Target, the beta subunit of a bacterial pyruvate dehydrogenase E1 component (possibly a single domain of it): MVKNVIMPKVSDVMENGTVASWLKKEGDKVEKGEPLLEIEVEKAIMEIESEYDGYLRKILVKEGETVPVGTILAYITDTLDENIPE

Starting design, a 64-residue minibinder: SFRRLRFRTERSAREFVRLARQQGFRADLLWYERDPRGRWYVYFARAYMRFNPVLYAIIARVPD

Predicted starting complex, target first:
């Protein structure tokens, strides 16, 4: 099953967020609660944990890119051979 | 276990901790330090993440 990693709304005034860095690579196994990426929020960089167990299949938003809250950042799947959206 | 935020300056990290402690966050469960590369981190107990709206409002208030 394909699970979406989204840009979280971490404050009431947040409309956009910037991906500061990815802490995992495409193809990596990820565990729920594991730091997955860092985002820039105001004057701080915050670690965002994976909400899912699985495999990080595709990164859609690269380091340095700014996107609205709710944007899909990446796909996580249960297995490496599942189809993912283009 | 602990989570962390990275700030650009010591001033930002110091003010974050000061403001958080004014809101009742404990000093032994929320503090700042410099890492070996000279970056400024605030560490806090994972349990404090349930109060994320308070902590994130403080991020908006700290000086650069």
């Amino acid at each position: 099953m394909v699970k979406n990693v989204i840009m979280p709304k971490v404050s009431d005034v947040m409309e956009n967020g910037t991906v500061a860095s990815w802490l995992k690579k495409e193809g990596d196994k990820v565990e729920k609660g594991e730091p997955l990426l860092e985002i820039e929020v105001e004057k701080a960089i915050m670690e965002i944990e994976s909400e899912y167990d699985g495999y990080l299949r595709k990164i859609l938003v690269k380091e340095g890119e700014t996107v609205p809250v709710g944007t899909i950042l990446a796909y996580i799947t249960d297995t490496l051979d599942e189809n993912i959206p283009e | 276990s602990f989570r962390r935020l990275r700030f650009r300056t010591e001033r930002s990290a110091r003010e974050f901790v000061r403001l958080a402690r004014q809101q009742g966050f404990r000093a032994d469960l929320l503090w700042y330090e410099r890492d070996p590369r000279g970056r400024w981190y605030v560490y806090f107990a994972r349990a404090y993440m349930r109060f994320n709206p308070v902590l994130y409002a403080i991020i908006a208030r700290v000086p650069d």

The site is a stretch of target strands and loops where the acidic Glu38, Glu42, Glu47 and Glu49 mix with the nonpolar Val10, Val41, Ala44, Ile45 and Met46. The binder's first strand runs along target residues 44 to 49, making a backbone hydrogen bond with Ile45. Its second helix and the following loop cover the target's Val10 and the turn at Glu42 and Lys43.

All structures and binding effects here are computed, not measured. Every edit is to the binder, and each mutant is built on the baseline, meaning the best design so far.

## Mutant 1: Arg3 to Pro, Arg6 to Lys

The binder with Arg3 to Pro and Arg6 to Lys is a weaker predicted hit than the baseline. Arg3 normally forms a salt bridge with target Glu49, while Arg6 pairs with target Glu38 and lies against Ile45. The mutant has no reliable bound structure. Lysine keeps the charge, whereas proline loses it and fits poorly in strands, so Pro3 is a reasonable suspect, though the edits are not separated.

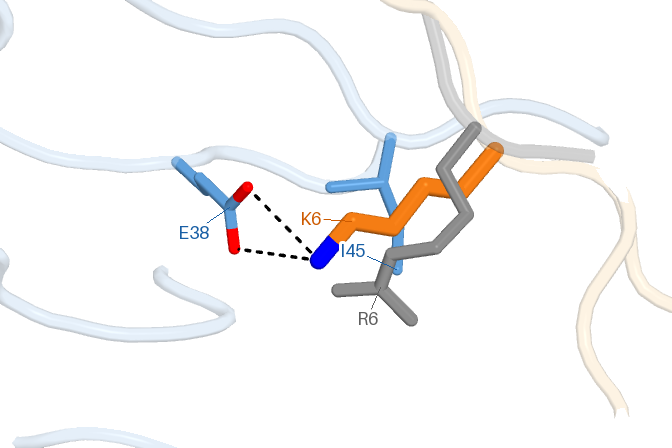
Arg6 to Lys near target Glu38 and Ile45, with the old side chain gray, the new one orange and target residues blue. Here and below, any dashes link polar atoms that lie close in one sampled model; the description keeps to bonds found in a majority of the models.

## Mutant 2: Val62 to Ala, Asp64 to Arg

Changing Val62 to Ala and Asp64 to Arg is predicted to weaken binding. In the baseline, Val62 rests against target Lys43 and hydrogen-bonds to it through the backbone, while Asp64 only grazes it. The mutant cannot be placed with confidence, but a smaller side chain and a new positive charge near that lysine could both hurt.

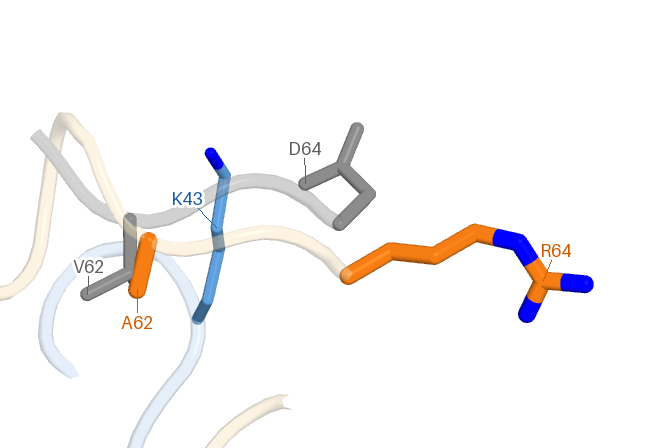
Val62 to Ala and Asp64 to Arg beside target Lys43.

## Mutant 3: Arg6 to Phe, Arg46 to Asn

The variant with Arg6 to Phe and Arg46 to Asn is expected to bind less avidly than the baseline. Neither replacement can keep the original salt bridge, from Arg6 to target Glu38 or from Arg46, in the binder's second helix, to target Glu49. Poorer charge matching is a plausible cause, although there is no dependable pose to check.

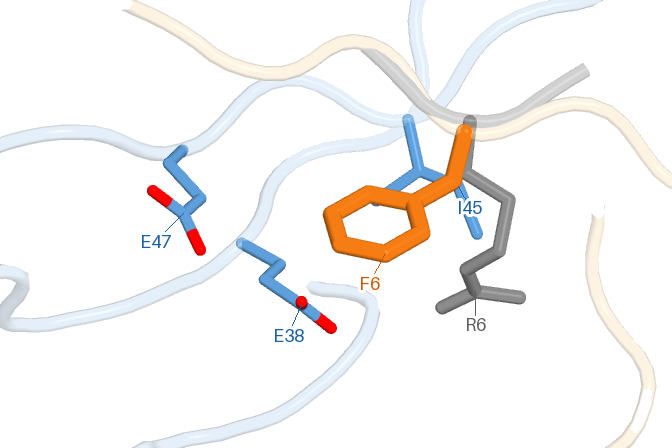
Arg6 to Phe with target Glu38, Ile45 and Glu47.

## Mutant 4: Phe7 to Ala, Val62 to Ala

With Phe7 to Ala and Val62 to Ala, the binder is modelled as a weaker hit than the baseline. Phe7 normally covers target Ala44, and Val62 leans on the adjacent Lys43. Trimming both to methyl groups probably leaves this area poorly packed, but the mutant's placement is uncertain.

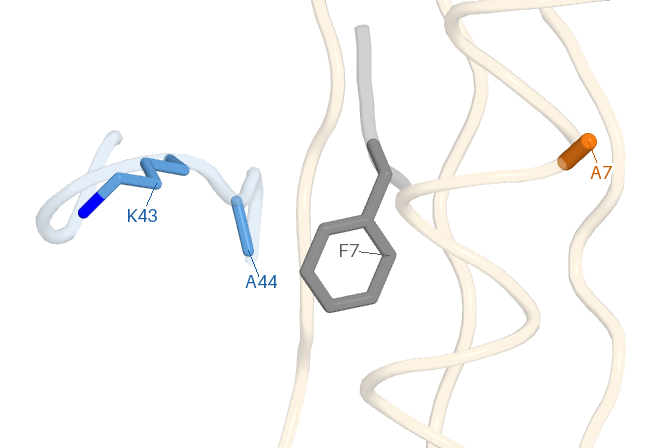
Phe7 to Ala near target Lys43 and Ala44, with the mutant laid onto the baseline's pose.

## Mutant 5: Arg3 to Pro, Phe7 to Asp

Together, Arg3 to Pro and Phe7 to Asp weaken predicted binding. Proline cannot pair with target Glu49, and aspartate puts a charge where a ring met the nonpolar target Ala44. Either could be responsible, and no trustworthy complex emerges to tell them apart.

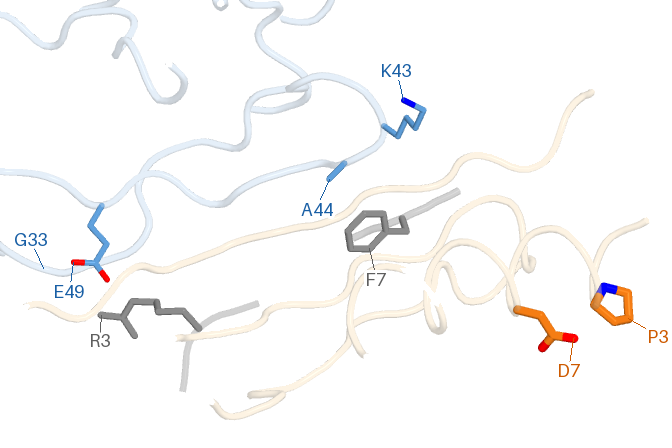
Arg3 to Pro and Phe7 to Asp, overlaid on the baseline's pose, with target Lys43, Ala44 and Glu49.

## Mutant 6: Leu5 to Met, Arg6 to Met

The variant with Leu5 to Met and Arg6 to Met is expected to bind about as well as the baseline. Met5 touches target Met46 as leucine did. Met6 gives up the salt bridge to target Glu38 but retains the packing and backbone hydrogen bond with Ile45. This suggests that the bridge is dispensable when the strand stays paired, unless Met5 is compensating. Neither edit is kept.

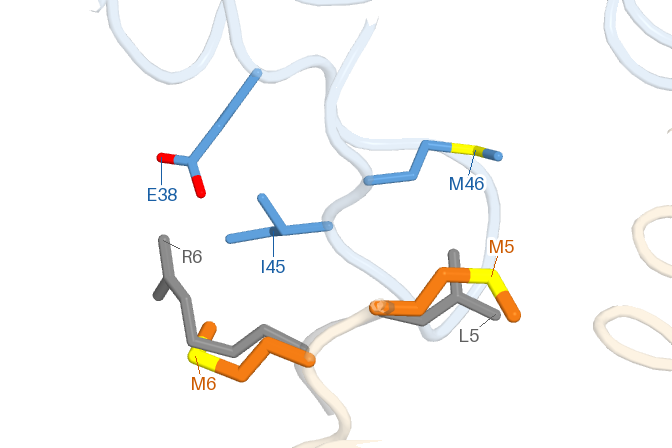
Leu5 to Met and Arg6 to Met against target Glu38, Ile45 and Met46.

## Mutant 7: Pro53 to Asp, Arg61 to Ala

The binder with Pro53 to Asp and Arg61 to Ala is a far stronger predicted hit than the baseline. Both positions lie in the second helix, and neither had a steady target contact. Asp53 now sits against target Asp12 and hydrogen-bonds to its backbone despite the like charges, while Ala61 makes no lasting contact. Elsewhere, binder Arg3 and Asn52 gain hydrogen bonds to the backbone of target Glu47 and Val10, respectively.

Removing proline may let the helix settle against the target loop, although Ala61 could contribute indirectly. Both edits enter the baseline.

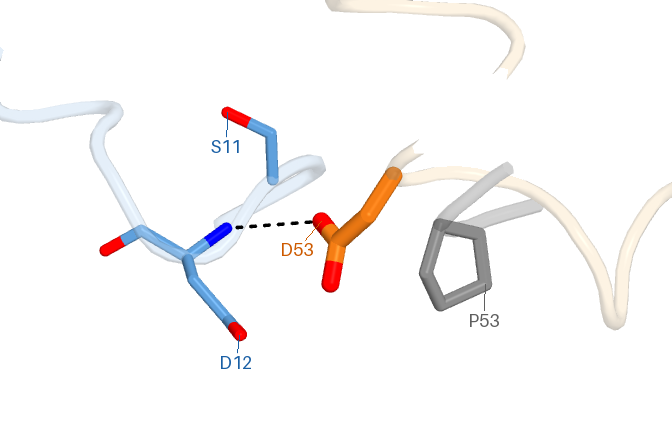
Pro53 to Asp beside target Ser11 and Asp12.

## Mutant 8: Ile59 to Asp

Ile59 to Asp greatly weakens modelled binding. From the second helix, isoleucine nestles against target Glu42, Lys43 and Ala44. The mutant has no convincing pose, but aspartate presumably removes that nonpolar packing and forces a negative charge close to Glu42.

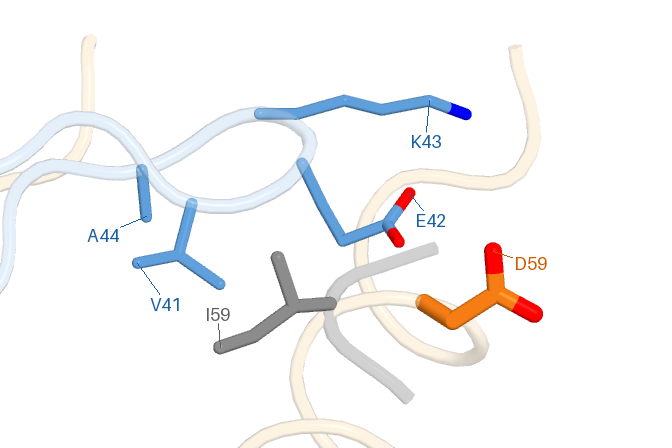
Ile59 to Asp with target Val41, Glu42, Lys43 and Ala44.

## Mutant 9: Asp53 to Asn, Ala60 to Arg

The variant with Asp53 to Asn and Ala60 to Arg is predicted to bind more avidly than the baseline. Asn53 keeps the packing and the bond to the backbone of target Asp12, sheds the charge repulsion and also hydrogen-bonds to that side chain. Where Ala60 simply touched target Glu42, Arg60 adds a salt bridge to it, plus a backbone hydrogen bond to Lys43. Binder Leu5 also reaches target Ala44.

Both edits suit an acidic surface, so the credit cannot be assigned to either alone. Both are carried forward.

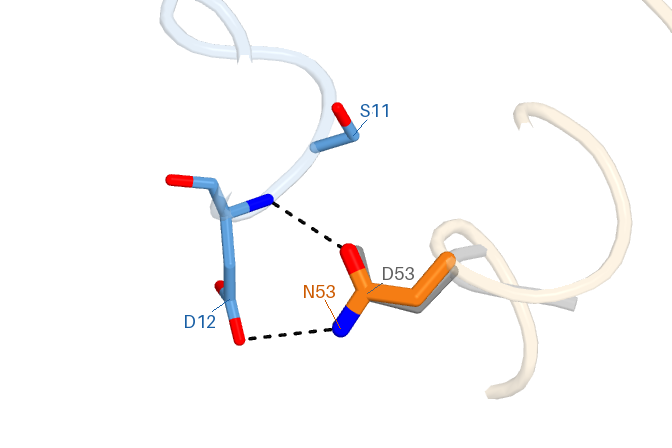
Asp53 to Asn beside target Ser11 and Asp12.

## Mutant 10: Arg4 to Lys, Asn53 to Tyr

With Arg4 to Lys and Asn53 to Tyr, the binder is a much weaker computed hit than the baseline. Lys4 still touches target Glu47 but lacks arginine's salt bridge, despite having the same charge. Tyr53 lies on target Ser11 and Asp12 without asparagine's hydrogen bonds, and binder Arg60 loses its bridge to target Glu42. Added bulk seems a poor substitute for these polar contacts.

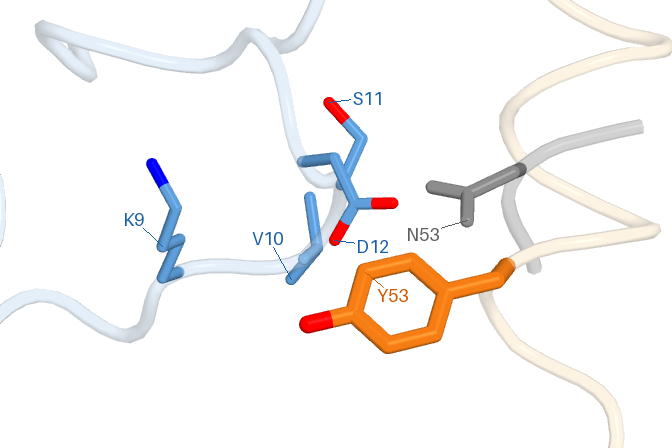
Asn53 to Tyr along target Lys9, Val10, Ser11 and Asp12.

## Mutant 11: Arg6 to Glu, Phe7 to Val

Changing Arg6 to Glu and Phe7 to Val sharply weakens predicted binding. Glu6 preserves the contacts with target Ile45 but faces Glu38 with a like charge. Val7 hardly reaches target Lys43 and Ala44, which phenylalanine covered.

Binder Arg4 also stops packing against target Glu47, and binder Tyr56 loses its contact with target Val13 and its hydrogen bond to Glu42. A new salt bridge from binder Asp64 to target Lys43 apparently cannot offset the repulsion and lost contacts.

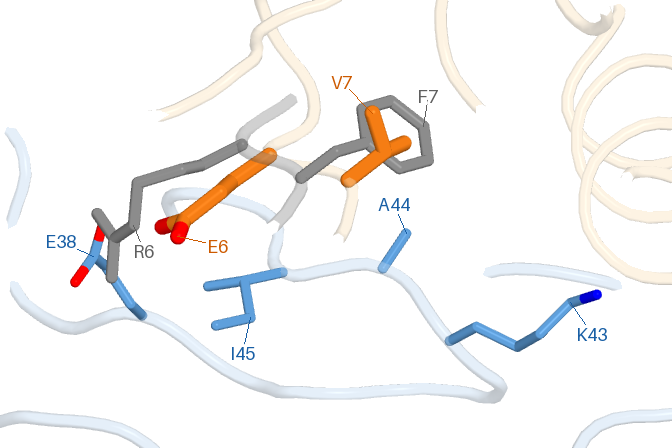
Arg6 to Glu and Phe7 to Val with target Glu38, Lys43, Ala44 and Ile45.

## Mutant 12: Phe7 to Trp, Tyr56 to Asn

The variant with Phe7 to Trp and Tyr56 to Asn is expected to bind far less avidly than the baseline. Tyr56, in the second helix, spreads over target Val10, Ser11, Val13, Val41 and Glu42 and hydrogen-bonds to the last. Asparagine is probably too small for that job, and tryptophan may crowd target Lys43 and Ala44. Without a reliable pose, both explanations remain open.

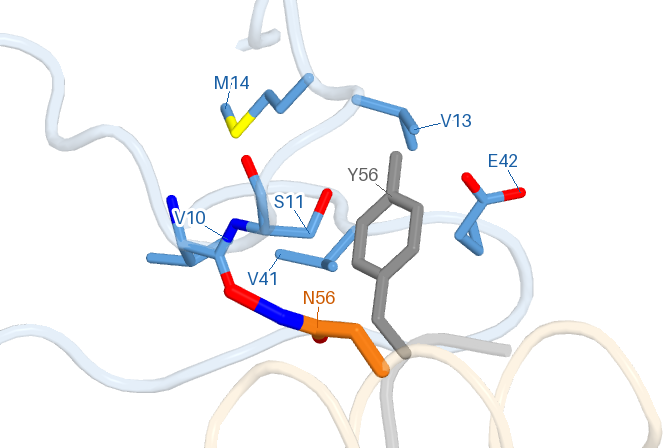
Tyr56 to Asn among target Val10, Ser11, Val13, Met14, Val41 and Glu42.

## Mutant 13: Arg3 to Glu

The binder with Arg3 to Glu is a weaker predicted hit than the baseline. Arginine pairs with target Glu49 and donates a hydrogen bond to the backbone of Glu47, whereas glutamate finds no stable partner. Binder Arg4 also loses its packing on target Glu47, and binder Tyr56 its hydrogen bond to target Glu42. This single edit supports a preference for positive charge at position 3.

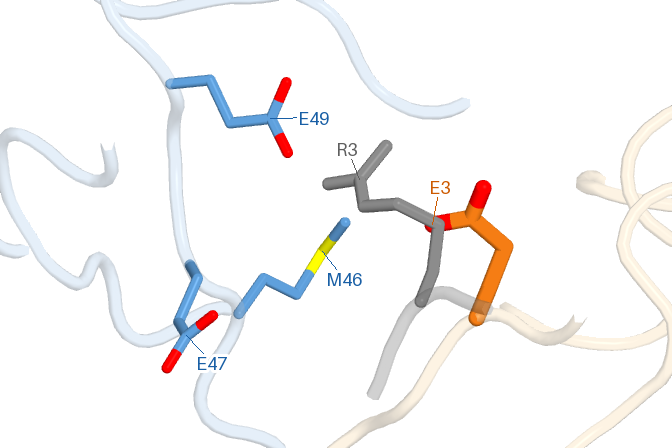
Arg3 to Glu near target Met46, Glu47 and Glu49.

## Mutant 14: Leu5 to Gln, Arg60 to Ala

Leu5 to Gln combined with Arg60 to Ala is computed to weaken binding severely. Glutamine brings a polar amide to the nonpolar target Ala44 and Met46, where leucine sat, and alanine cannot form the salt bridge to target Glu42. Both changes may matter, but the bound arrangement is too uncertain to say.

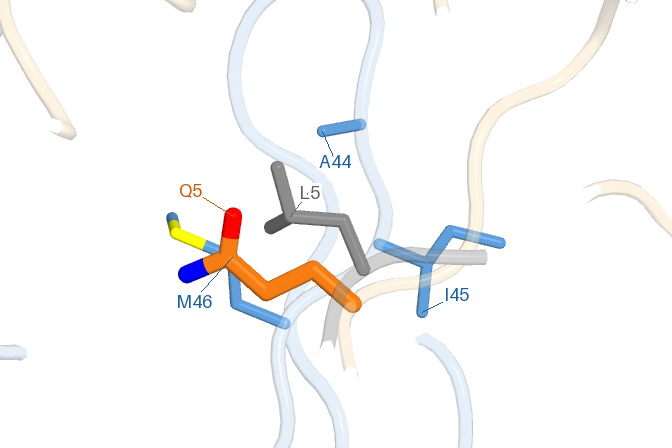
Leu5 to Gln with target Ala44, Ile45 and Met46.

## Mutant 15: Leu5 to Val, Asp64 to Asn

The variant with Leu5 to Val and Asp64 to Asn is predicted to bind much less avidly than the baseline. The shorter Val5 holds on to target Met46 but no longer reaches Ala44, while residue 64 only brushes target Lys43 in either form. Target Glu42 loses its hydrogen bond with binder Tyr56 and its packing with binder Ile59, although binder Arg8 gains a salt bridge to target Glu40. Valine looks the likelier cause, but it is not tested alone.

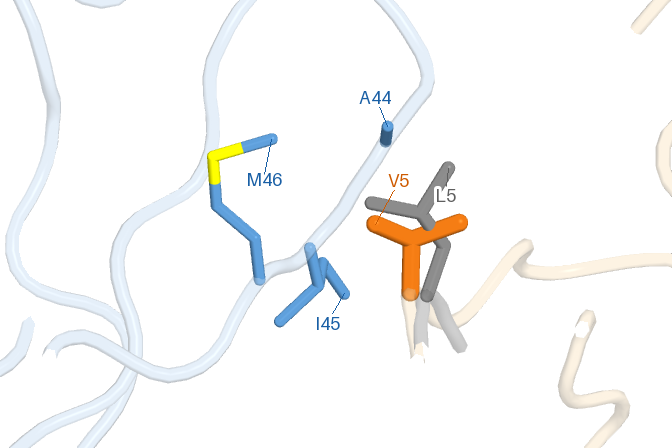
Leu5 to Val with target Ala44, Ile45 and Met46.

## Mutant 16: Ala61 to Tyr

With Ala61 to Tyr, the binder is modelled as a far weaker hit than the baseline. Both side chains only skim target Lys43, so the local contacts do not explain the drop. Binder Phe7 loses its packing with target Lys43 and binder Arg60 its salt bridge to target Glu42, hinting that the large ring acts indirectly.

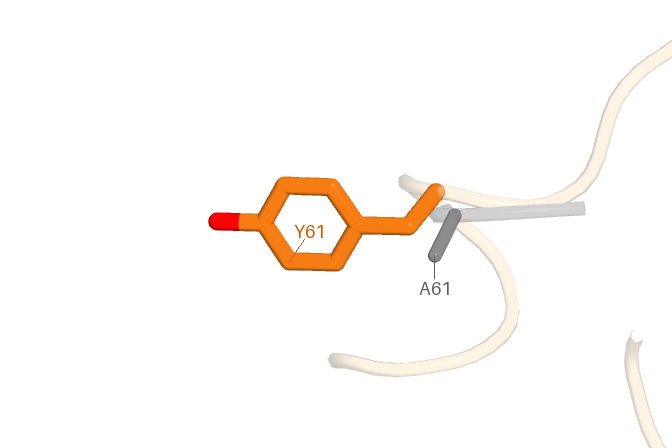
Ala61 to Tyr, with no target residue near enough to be drawn.

## Mutant 17: Asn52 to Phe

Asn52 to Phe improves predicted binding. This second-helix position trades a hydrogen bond to the backbone of target Val10 for ring packing against Val10 and Met46. Binder Met49 now also meets target Met46, and binder Asn53 gains a hydrogen bond to target Ser11.

In exchange, binder Phe7 and Tyr56 lose their packing with target Lys43 and Val41, respectively. Covering the nonpolar patch appears to be worth that cost, and the edit is kept.

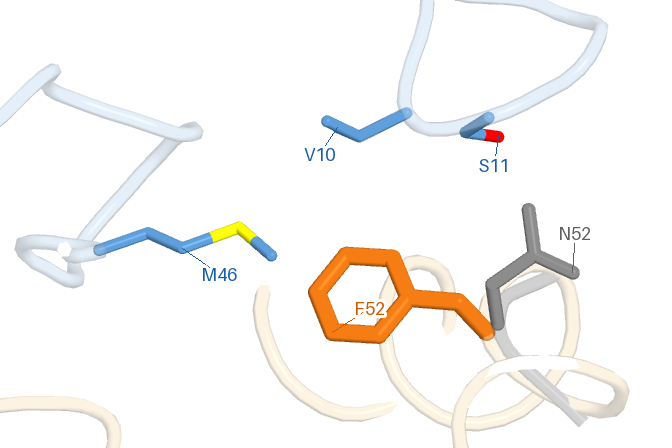
Asn52 to Phe with target Val10, Ser11 and Met46.

## The best design

Mutant 17 ranks highest overall: SFRRLRFRTERSAREFVRLARQQGFRADLLWYERDPRGRWYVYFARAYMRFFNVLYAIIRAVPD

It differs from the start by Asn52 to Phe, Pro53 to Asn, Ala60 to Arg and Arg61 to Ala, all in the second helix. Its predicted binding is far better than the start's, and its interface is modelled with confidence.

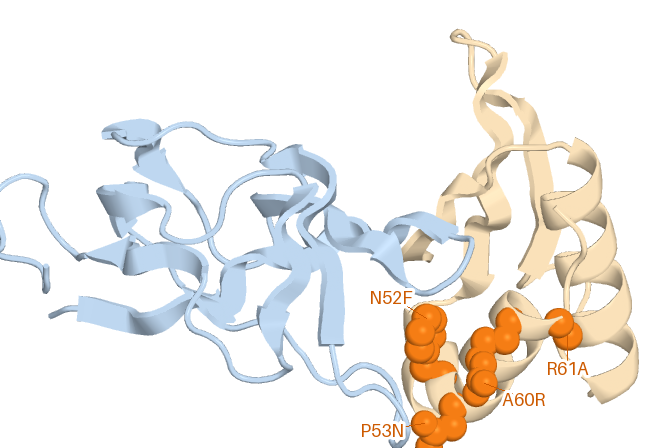
The whole final complex, with the target pale blue, the binder pale orange and the side chains that differ from the start as orange spheres.

## What this target wants

Along the binder's first strand, the predictions favor arginines at 3 and 4 facing target Glu49 and Glu47, with binder Arg46 also pairing with Glu49. Leu5 and Phe7 supply nonpolar cover for target Ala44, and Leu5 for Met46 too. Position 6 pairs with the backbone of target Ile45 and seems to accept methionine as well as arginine.

On the second helix, they favor aromatic rings at 52 and 56 over target Val10, Val13 and Met46, a small neutral hydrogen-bonding residue at 53 beside target Ser11 and Asp12, and isoleucine at 59 against the turn. Arg60 suits target Glu42, though their salt bridge is not retained in the final model.

The predictions argue against acidic residues at binder positions 3 and 59 and a bulky tyrosine at 61. With less certainty, because those edits come in pairs, they also disfavor proline at 3 or 53, glutamate at 6, and smaller or more polar side chains at 5, 7, 56 and 62.